# Residue replacements in a minibinder against a YbaB/EbfC family protein

The target was a YbaB/EbfC DNA-binding family protein from Actinocatenispora.

Target sequence: MEVAVTEEDPLSRIERTAKDTIARYQRFRAGTDGLTATATSPDNAVEVTVTPAGALRDLKLNPKAKQYPLDKLAATILAAAAAATTAASASYTDKAEEFLGPKLAGQVRQGLPTQLWKERP

Starting binder sequence: SNGVSPKDAVALLKKRLKESSGEKRRIIKKMIKAAKSGDKKLINEAYNAVKAISSPKFAGALEPFQIMAKSPDYMPLAMVVLLIVLLSQ

Predicted structure:
Amino acid sequence: MEVAVTEEDPLSRIERTAKDTIARYQRFRAGTDGLTATATSPDNAVEVTVTPAGALRDLKLNPKAKQYPLDKLAATILAAAAAATTAASASYTDKAEEFLGPKLAGQVRQGLPTQLWKERP
Amino acid sequence: SNGVSPKDAVALLKKRLKESSGEKRRIIKKMIKAAKSGDKKLINEAYNAVKAISSPKFAGALEPFQIMAKSPDYMPLAMVVLLIVLLSQ
Repeated sequence: MEVAVTEEDPLSRIERTAKDTIARYQRFRAGTDGLTATATSPDNAVEVTVTPAGALRDLKLNPKAKQYPLDKLAATILAAAAAATTAASASYTDKAEEFLGPKLAGQVRQGLPTQLWKERP
Repeated sequence: SNGVSPKDAVALLKKRLKESSGEKRRIIKKMIKAAKSGDKKLINEAYNAVKAISSPKFAGALEPFQIMAKSPDYMPLAMVVLLIVLLSQ
């Protein structure tokens, strides 16, 4: 019988559980701060770095990009950005599951923006 | 559940209500009503009340828990999280 002889009453245990949840969330936030992913076009002409939210952090055009028609260059940049966003979002989700567990991670993932493509002309 | 039942969340809220005064007491009363009913509108009102008196960093940290609170499985834990944040203000 493990009743009552604990030094922590049931309500204090619930408070500790909530504090632990907040702490795990804060560690998750710290562990994902600055998280990015980079995608490179197959021919290395374009490198795009984005956040999990799809915000552009860096764009590198290597010398081969000079050979692209402008419409192909634009399409290549958009494709690389999409691939990088998928990778960054996957990393973010993986860290959410690692720090928070699958149930809480599911709730955090629902808050990720997925509107990168809709925000661009 | 994740270790927190609706009944236990309400009990903790009532315990802290007895120890509170002023604006915090008014907010805890809102939280109790929300936790007892599970009403999404009341839950949002309780969350918004705490966010209004919280620093921007704490208010931002509450966003995912506010979403969680609308799920019956997570509502009790989310309301206890809200209480802990309120008491830290």

Every structure described here, and every gain, loss or tie in binding, was estimated by computation rather than measured.

Design 1. With tryptophan in place of Asp8, in the binder's first helix, the design was predicted to match the running best, then the starting sequence. Aspartate had touched only target Ile14, while the indole also reached target Pro10 and Leu11. Covering more nonpolar surface brought no evident benefit, and Asp8 stayed.

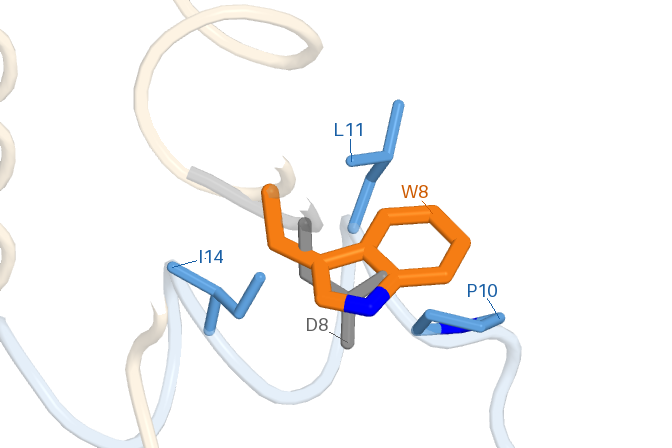
Tryptophan in place of binder Asp8 near target Pro10, Leu11 and Ile14, with the old side chain gray, the new one orange and target residues blue. Each close-up shows one of several predicted models, with close polar atoms joined by dashes; the text counts only contacts that most of the models share.

Design 2. Glycine in place of Leu12 in helix 1, with valine in place of Ile84 in helix 5, left computed binding flat against the running best. Leucine had rested on target Leu11 and Glu15, whereas glycine only grazed Leu11. Valine kept isoleucine's contacts with target Glu15, Lys19 and Ile22. Binder Val80 gained target Glu15 while binder Leu77 lost target Ala18, suggesting that the packing had adjusted. Neither replacement was kept.

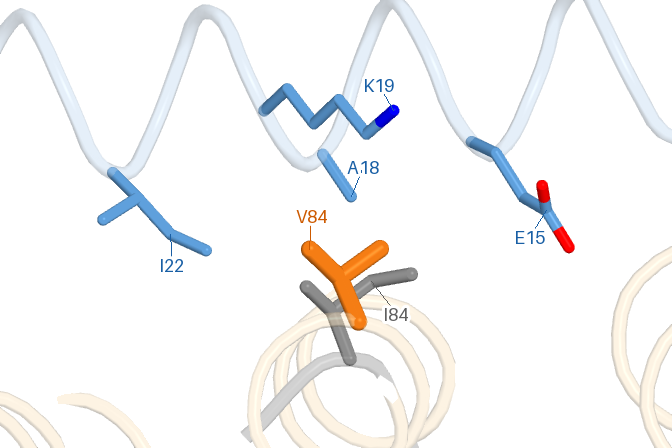
Valine in place of binder Ile84, near target Glu15, Ala18, Lys19 and Ile22.

Design 3. When the binder took on phenylalanine in place of Asp8, the predicted result was a large loss of binding. Aspartate had lain against target Ile14, but this variant could not be placed reliably and was dropped. Since the larger tryptophan had been tolerated, bulk alone was an unlikely explanation.

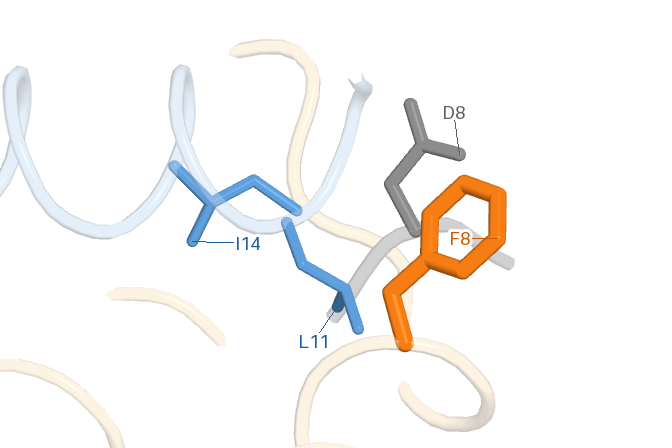
Phenylalanine in place of binder Asp8, with target Leu11 and Ile14.

Design 4. Tyrosine in place of binder Asp8 was expected to come out level with the running best. Like tryptophan, it added target Pro10 and Leu11 to the Ile14 contact and was not kept. Both tolerated rings carry a polar group that phenylalanine lacks, so this position may have needed some polarity.

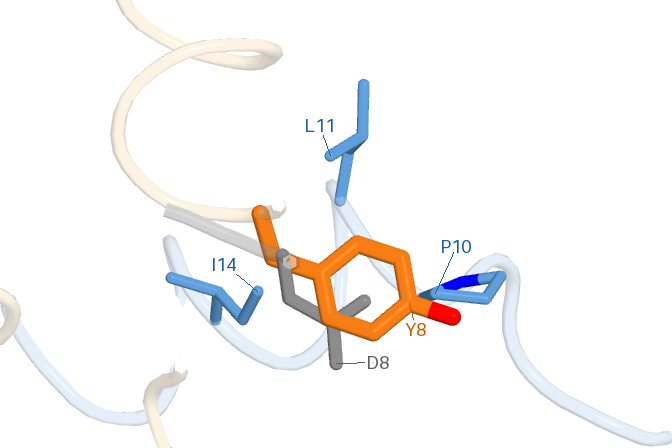
Tyrosine in place of binder Asp8, beside target Pro10, Leu11 and Ile14.

Design 5. With glutamate in place of Asp8, the binder was predicted to outperform the running best. Residue 8 still touched target Ile14, and binder Leu12 now did too. Glutamate keeps the negative charge on a side chain one carbon longer, which may have let helix 1 settle more favorably. This design became the running best.

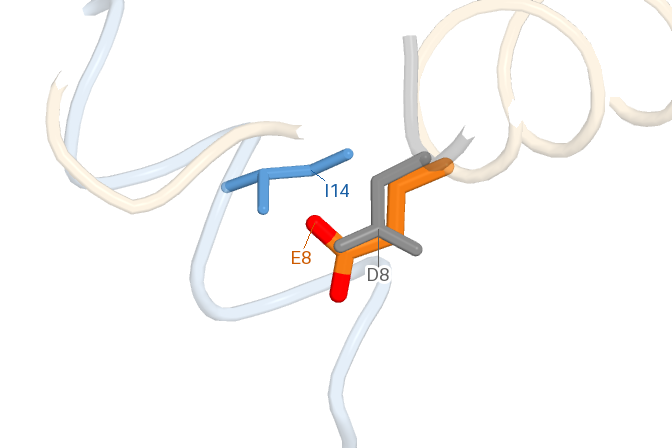
Glutamate in place of binder Asp8, beside target Ile14.

Design 6. For lysine in place of binder Val80, in helix 5, the computed outcome was strongly negative for binding. Valine had sat against target Ile14 and Ala18, and the variant had no dependable bound arrangement. Burying a long, charged side chain on that nonpolar patch was probably costly. Val80 stayed.

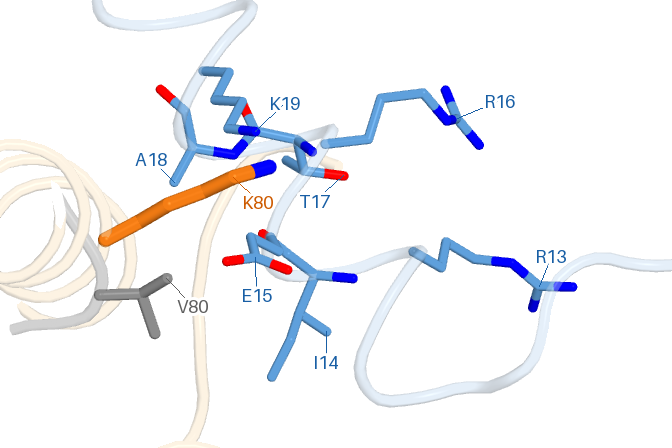
Lysine in place of binder Val80, laid onto the earlier design's pose, with target residues Arg13 through Lys19.

Design 7. Giving the binder tryptophan in place of Leu12 led to a predicted loss of binding. Leucine had contacted target Leu11, Ile14 and Glu15. Tryptophan added a hydrogen bond to the backbone of target Leu11 but gave up Ile14, and binder Ile84 lost target Glu15. As glycine had been tolerated in design 2, crowding by the ring seemed a likelier cause than a strict need for leucine. Leu12 was retained.

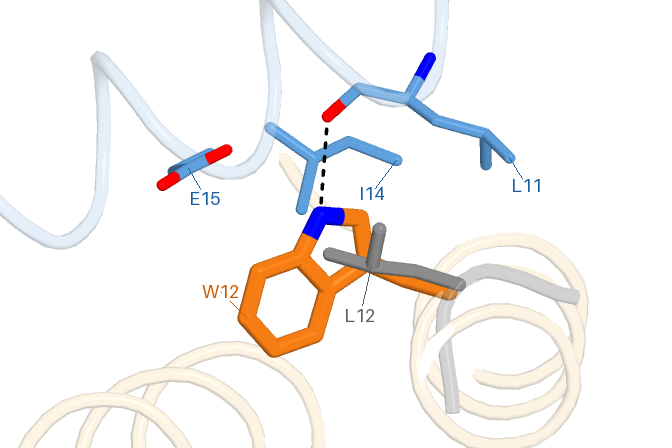
Tryptophan in place of binder Leu12, near target Leu11, Ile14 and Glu15.

Design 8. A binder with valine in place of Asn2, in a loop, and tyrosine in place of Phe65, in helix 4, was expected to fall behind the running best. Residue 2 made no lasting target contact in either form. Phenylalanine had touched target Thr21 and Tyr25, and tyrosine traded Tyr25 for target Leu104. Binder Ala61 picked up target Tyr25, while binder Leu12 lost target Ile14. The added hydroxyl may have shifted the packing, but neither replacement was tested alone, and both were dropped.

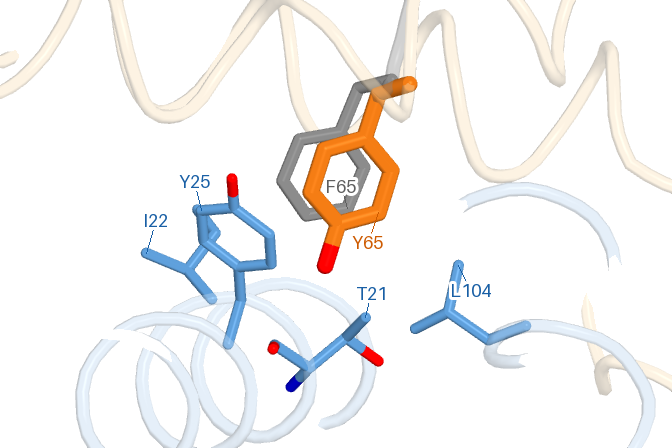
Tyrosine in place of binder Phe65, with target Thr21, Ile22, Tyr25 and Leu104.

Design 9. With tyrosine in place of Arg16 in helix 1 and isoleucine in place of Leu77 in helix 5, the prediction left the running best as much the better binder. Arginine had formed a salt bridge with target Glu15, and leucine had rested on target Ala18. The variant's placement was uncertain. Losing the charge pair, adding a beta-branched residue to the helix, or both could have been responsible. Neither was carried forward.

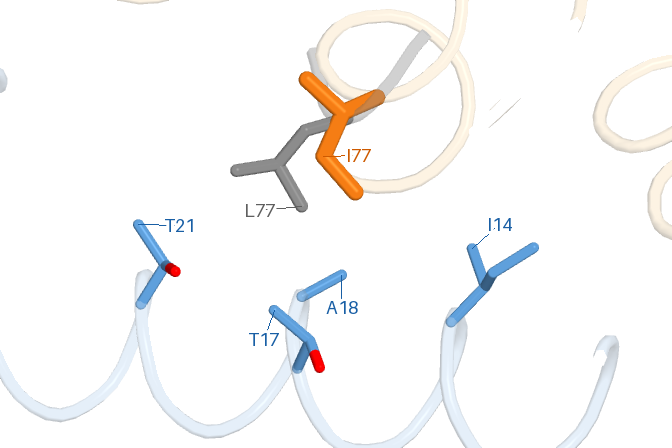
Isoleucine in place of binder Leu77, with target Ile14, Thr17, Ala18 and Thr21.

Design 10. Glutamine in place of binder Ile84 gave a computed outcome that was negative for binding. Isoleucine had packed against target Glu15, Lys19 and Ile22, whereas the variant yielded no trustworthy complex. Valine had been tolerated here, so a flexible polar amide may have been a poor substitute for a compact, branched side chain. Ile84 stayed.

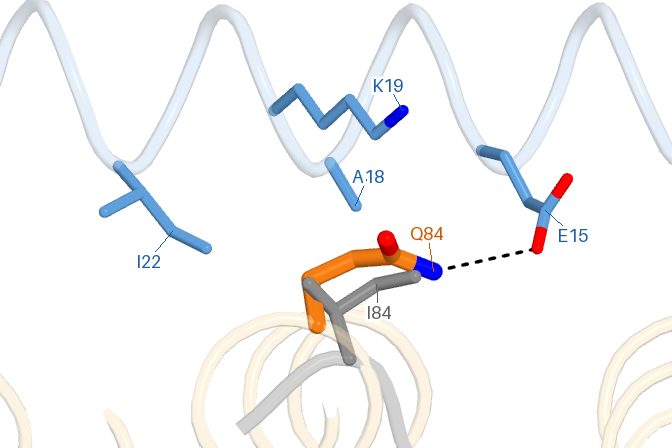
Glutamine in place of binder Ile84, with target Glu15, Ala18, Lys19 and Ile22.

Design 11. When the binder took on leucine in place of Met68, in helix 4, predicted binding improved. Methionine had touched target Leu104 and Gln107, and leucine kept only Leu104. Nearby, binder Glu63 and Ile67 gained target Tyr25, Glu63 formed a salt bridge with target Arg29, and binder Phe65 lost target Thr21 and Tyr25. The benefit plausibly came from this reseating of the helix. The design, carrying Glu8 and Leu68, became the running best.

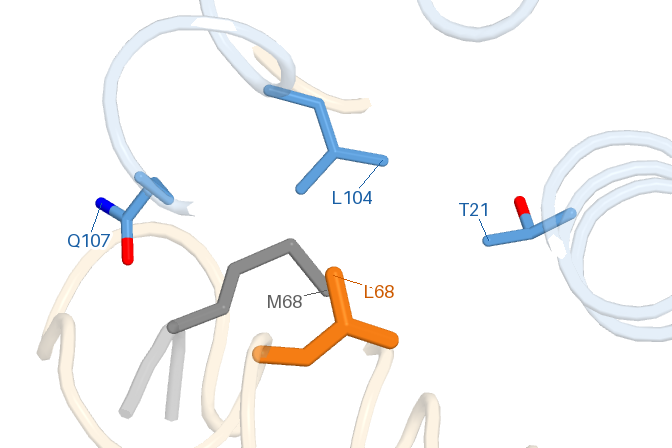
Leucine in place of binder Met68, near target Thr21, Leu104 and Gln107.

Design 12. Glutamate in place of Tyr74 and threonine in place of Ile84, both in binder helix 5, were together expected to finish level with the running best. Tyrosine had lain across target Lys103, Leu104 and Gln107, while glutamate touched only Lys103, forming a salt bridge. Isoleucine had by now been contacting target Glu15, Ala18 and Lys19, and threonine met Lys19 and Ile22. The new charge pair may have offset lost packing, and threonine preserved the branched shape. Neither was kept.

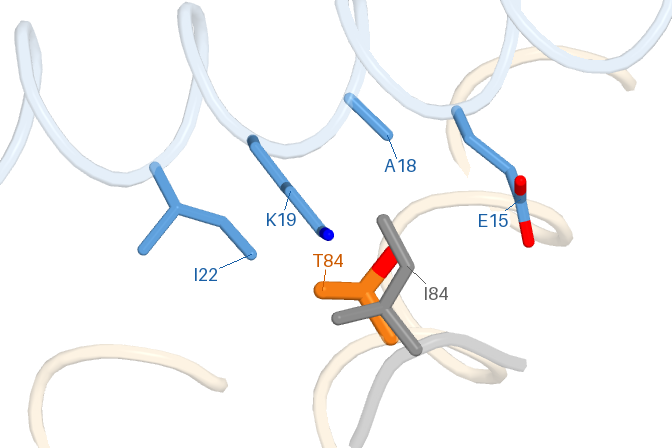
Threonine in place of binder Ile84, near target Glu15, Ala18, Lys19 and Ile22.

Design 13. With tyrosine in place of Asp73, in helix 5, the binder was predicted to be weaker than the running best. Aspartate's salt bridge with target Lys103 disappeared, tyrosine found no steady partner, and binder Glu63 lost its packing against target Tyr25. Giving up a charge pair for nothing in return probably explained the decline. Asp73 stayed.

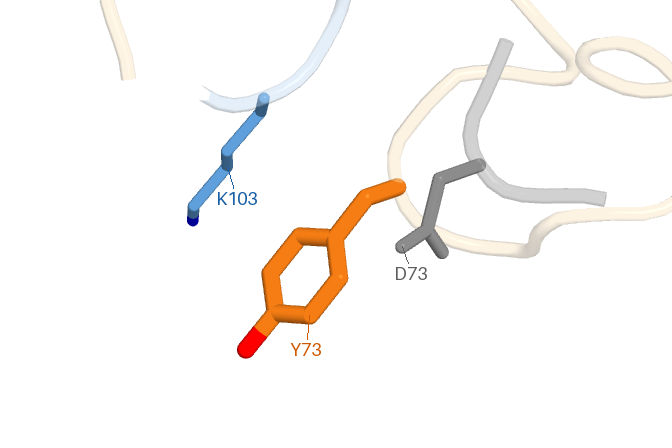
Tyrosine in place of binder Asp73, with target Lys103.

Design 14. For leucines in place of both Gly60 and Pro64, in binder helix 4, the computed outcome was positive for binding. Glycine had only brushed target Gln26, whereas Leu60 lay against Gln26 and Arg29. Proline had touched target Tyr25, and Leu64 added Thr21 and Ile22. Hydrogen bonds involving backbone atoms appeared from binder Ile67 to target Gln107 and from binder Tyr74 to target Leu104. Meanwhile, binder Leu68 drew back from target Leu104, binder Leu77 left target Thr17, and binder Asp73 lost its salt bridge. Leucine offers more nonpolar surface and favors a helix more than glycine or proline does, so both effects may have helped, though the credit belonged to the pair. Both entered the running best.

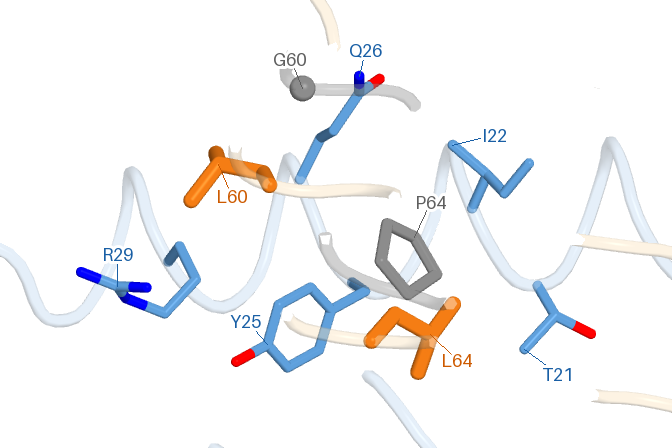
Leucines in place of binder Gly60 and Pro64, near target Thr21, Ile22, Tyr25, Gln26 and Arg29.

Design 15. Giving the binder threonine in place of Leu60 produced essentially no change in predicted binding. Threonine kept the contacts with target Gln26 and Arg29 and added Tyr25. Position 60 therefore seemed not to require leucine, although Leu60 was retained.

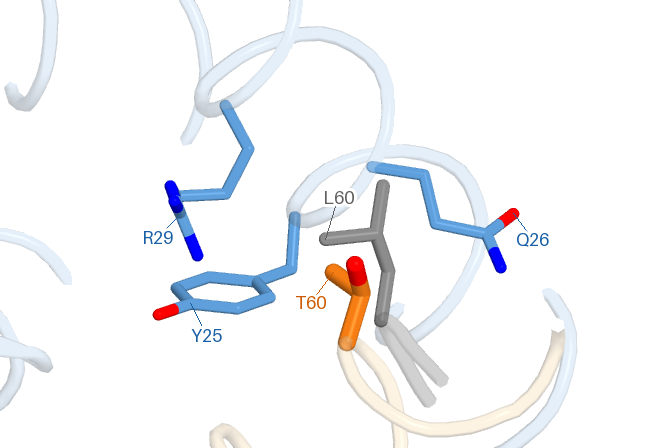
Threonine in place of binder Leu60, beside target Tyr25, Gln26 and Arg29.

Design 16. Tyrosine in place of binder Leu68 was expected to come out behind the running best. Leucine had scarcely reached target Leu104, while tyrosine pressed against both Leu104 and Thr21. These added contacts did not explain the loss, though the ring may have disturbed the seating of helix 4. Leu68 stayed.

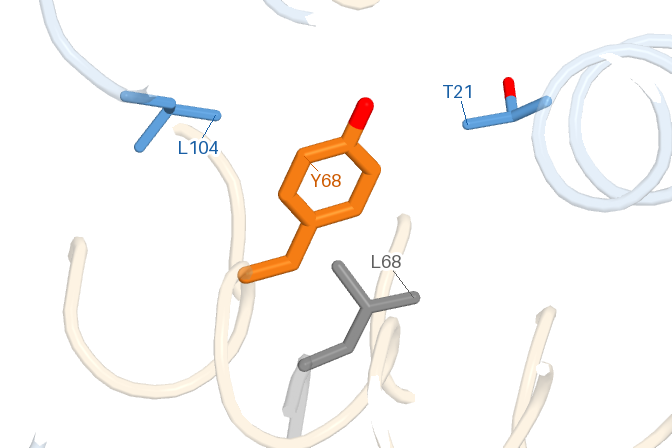
Tyrosine in place of binder Leu68, near target Thr21 and Leu104.

The best design overall was design 14, with glutamate in place of Asp8 and leucines in place of Gly60, Pro64 and Met68. It was predicted to bind far better than the start, and its interface was modelled with confidence.

Final binder sequence: SNGVSPKEAVALLKKRLKESSGEKRRIIKKMIKAAKSGDKKLINEAYNAVKAISSPKFALALELFQILAKSPDYMPLAMVVLLIVLLSQ

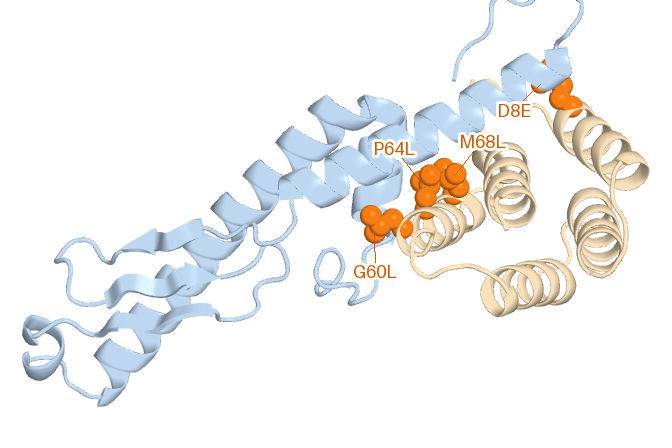
The whole final complex, with the target pale blue, the binder pale orange and the side chains that differ from the start as orange spheres.

The predictions favored aliphatic side chains along the target helix bearing Leu11, Ile14, Ala18, Ile22 and Tyr25. Binder Leu12, Leu64, Ile67, Leu77, Val80, Val81 and Ile84 covered this strip, while binder Ile67 and Tyr74 engaged the target's Leu104 to Val108 segment through packing and hydrogen bonds. Complementary charges bordered the final interface, pairing binder Glu8 with target Arg13, binder Arg16 with target Glu15, and binder Glu63 with target Arg29.

Among the binder residues tried, the predictions preferred glutamate at 8 and leucine at 68, and accepted leucine or threonine at 60 and compact, beta-branched residues at 84. They disfavored lysine at 80, glutamine at 84, phenylalanine at 8, tryptophan at 12 and tyrosine at 68 or 73, along with the paired replacements that put tyrosine at 16 or 65. No added aromatic ring improved predicted binding, even when it touched more of the target.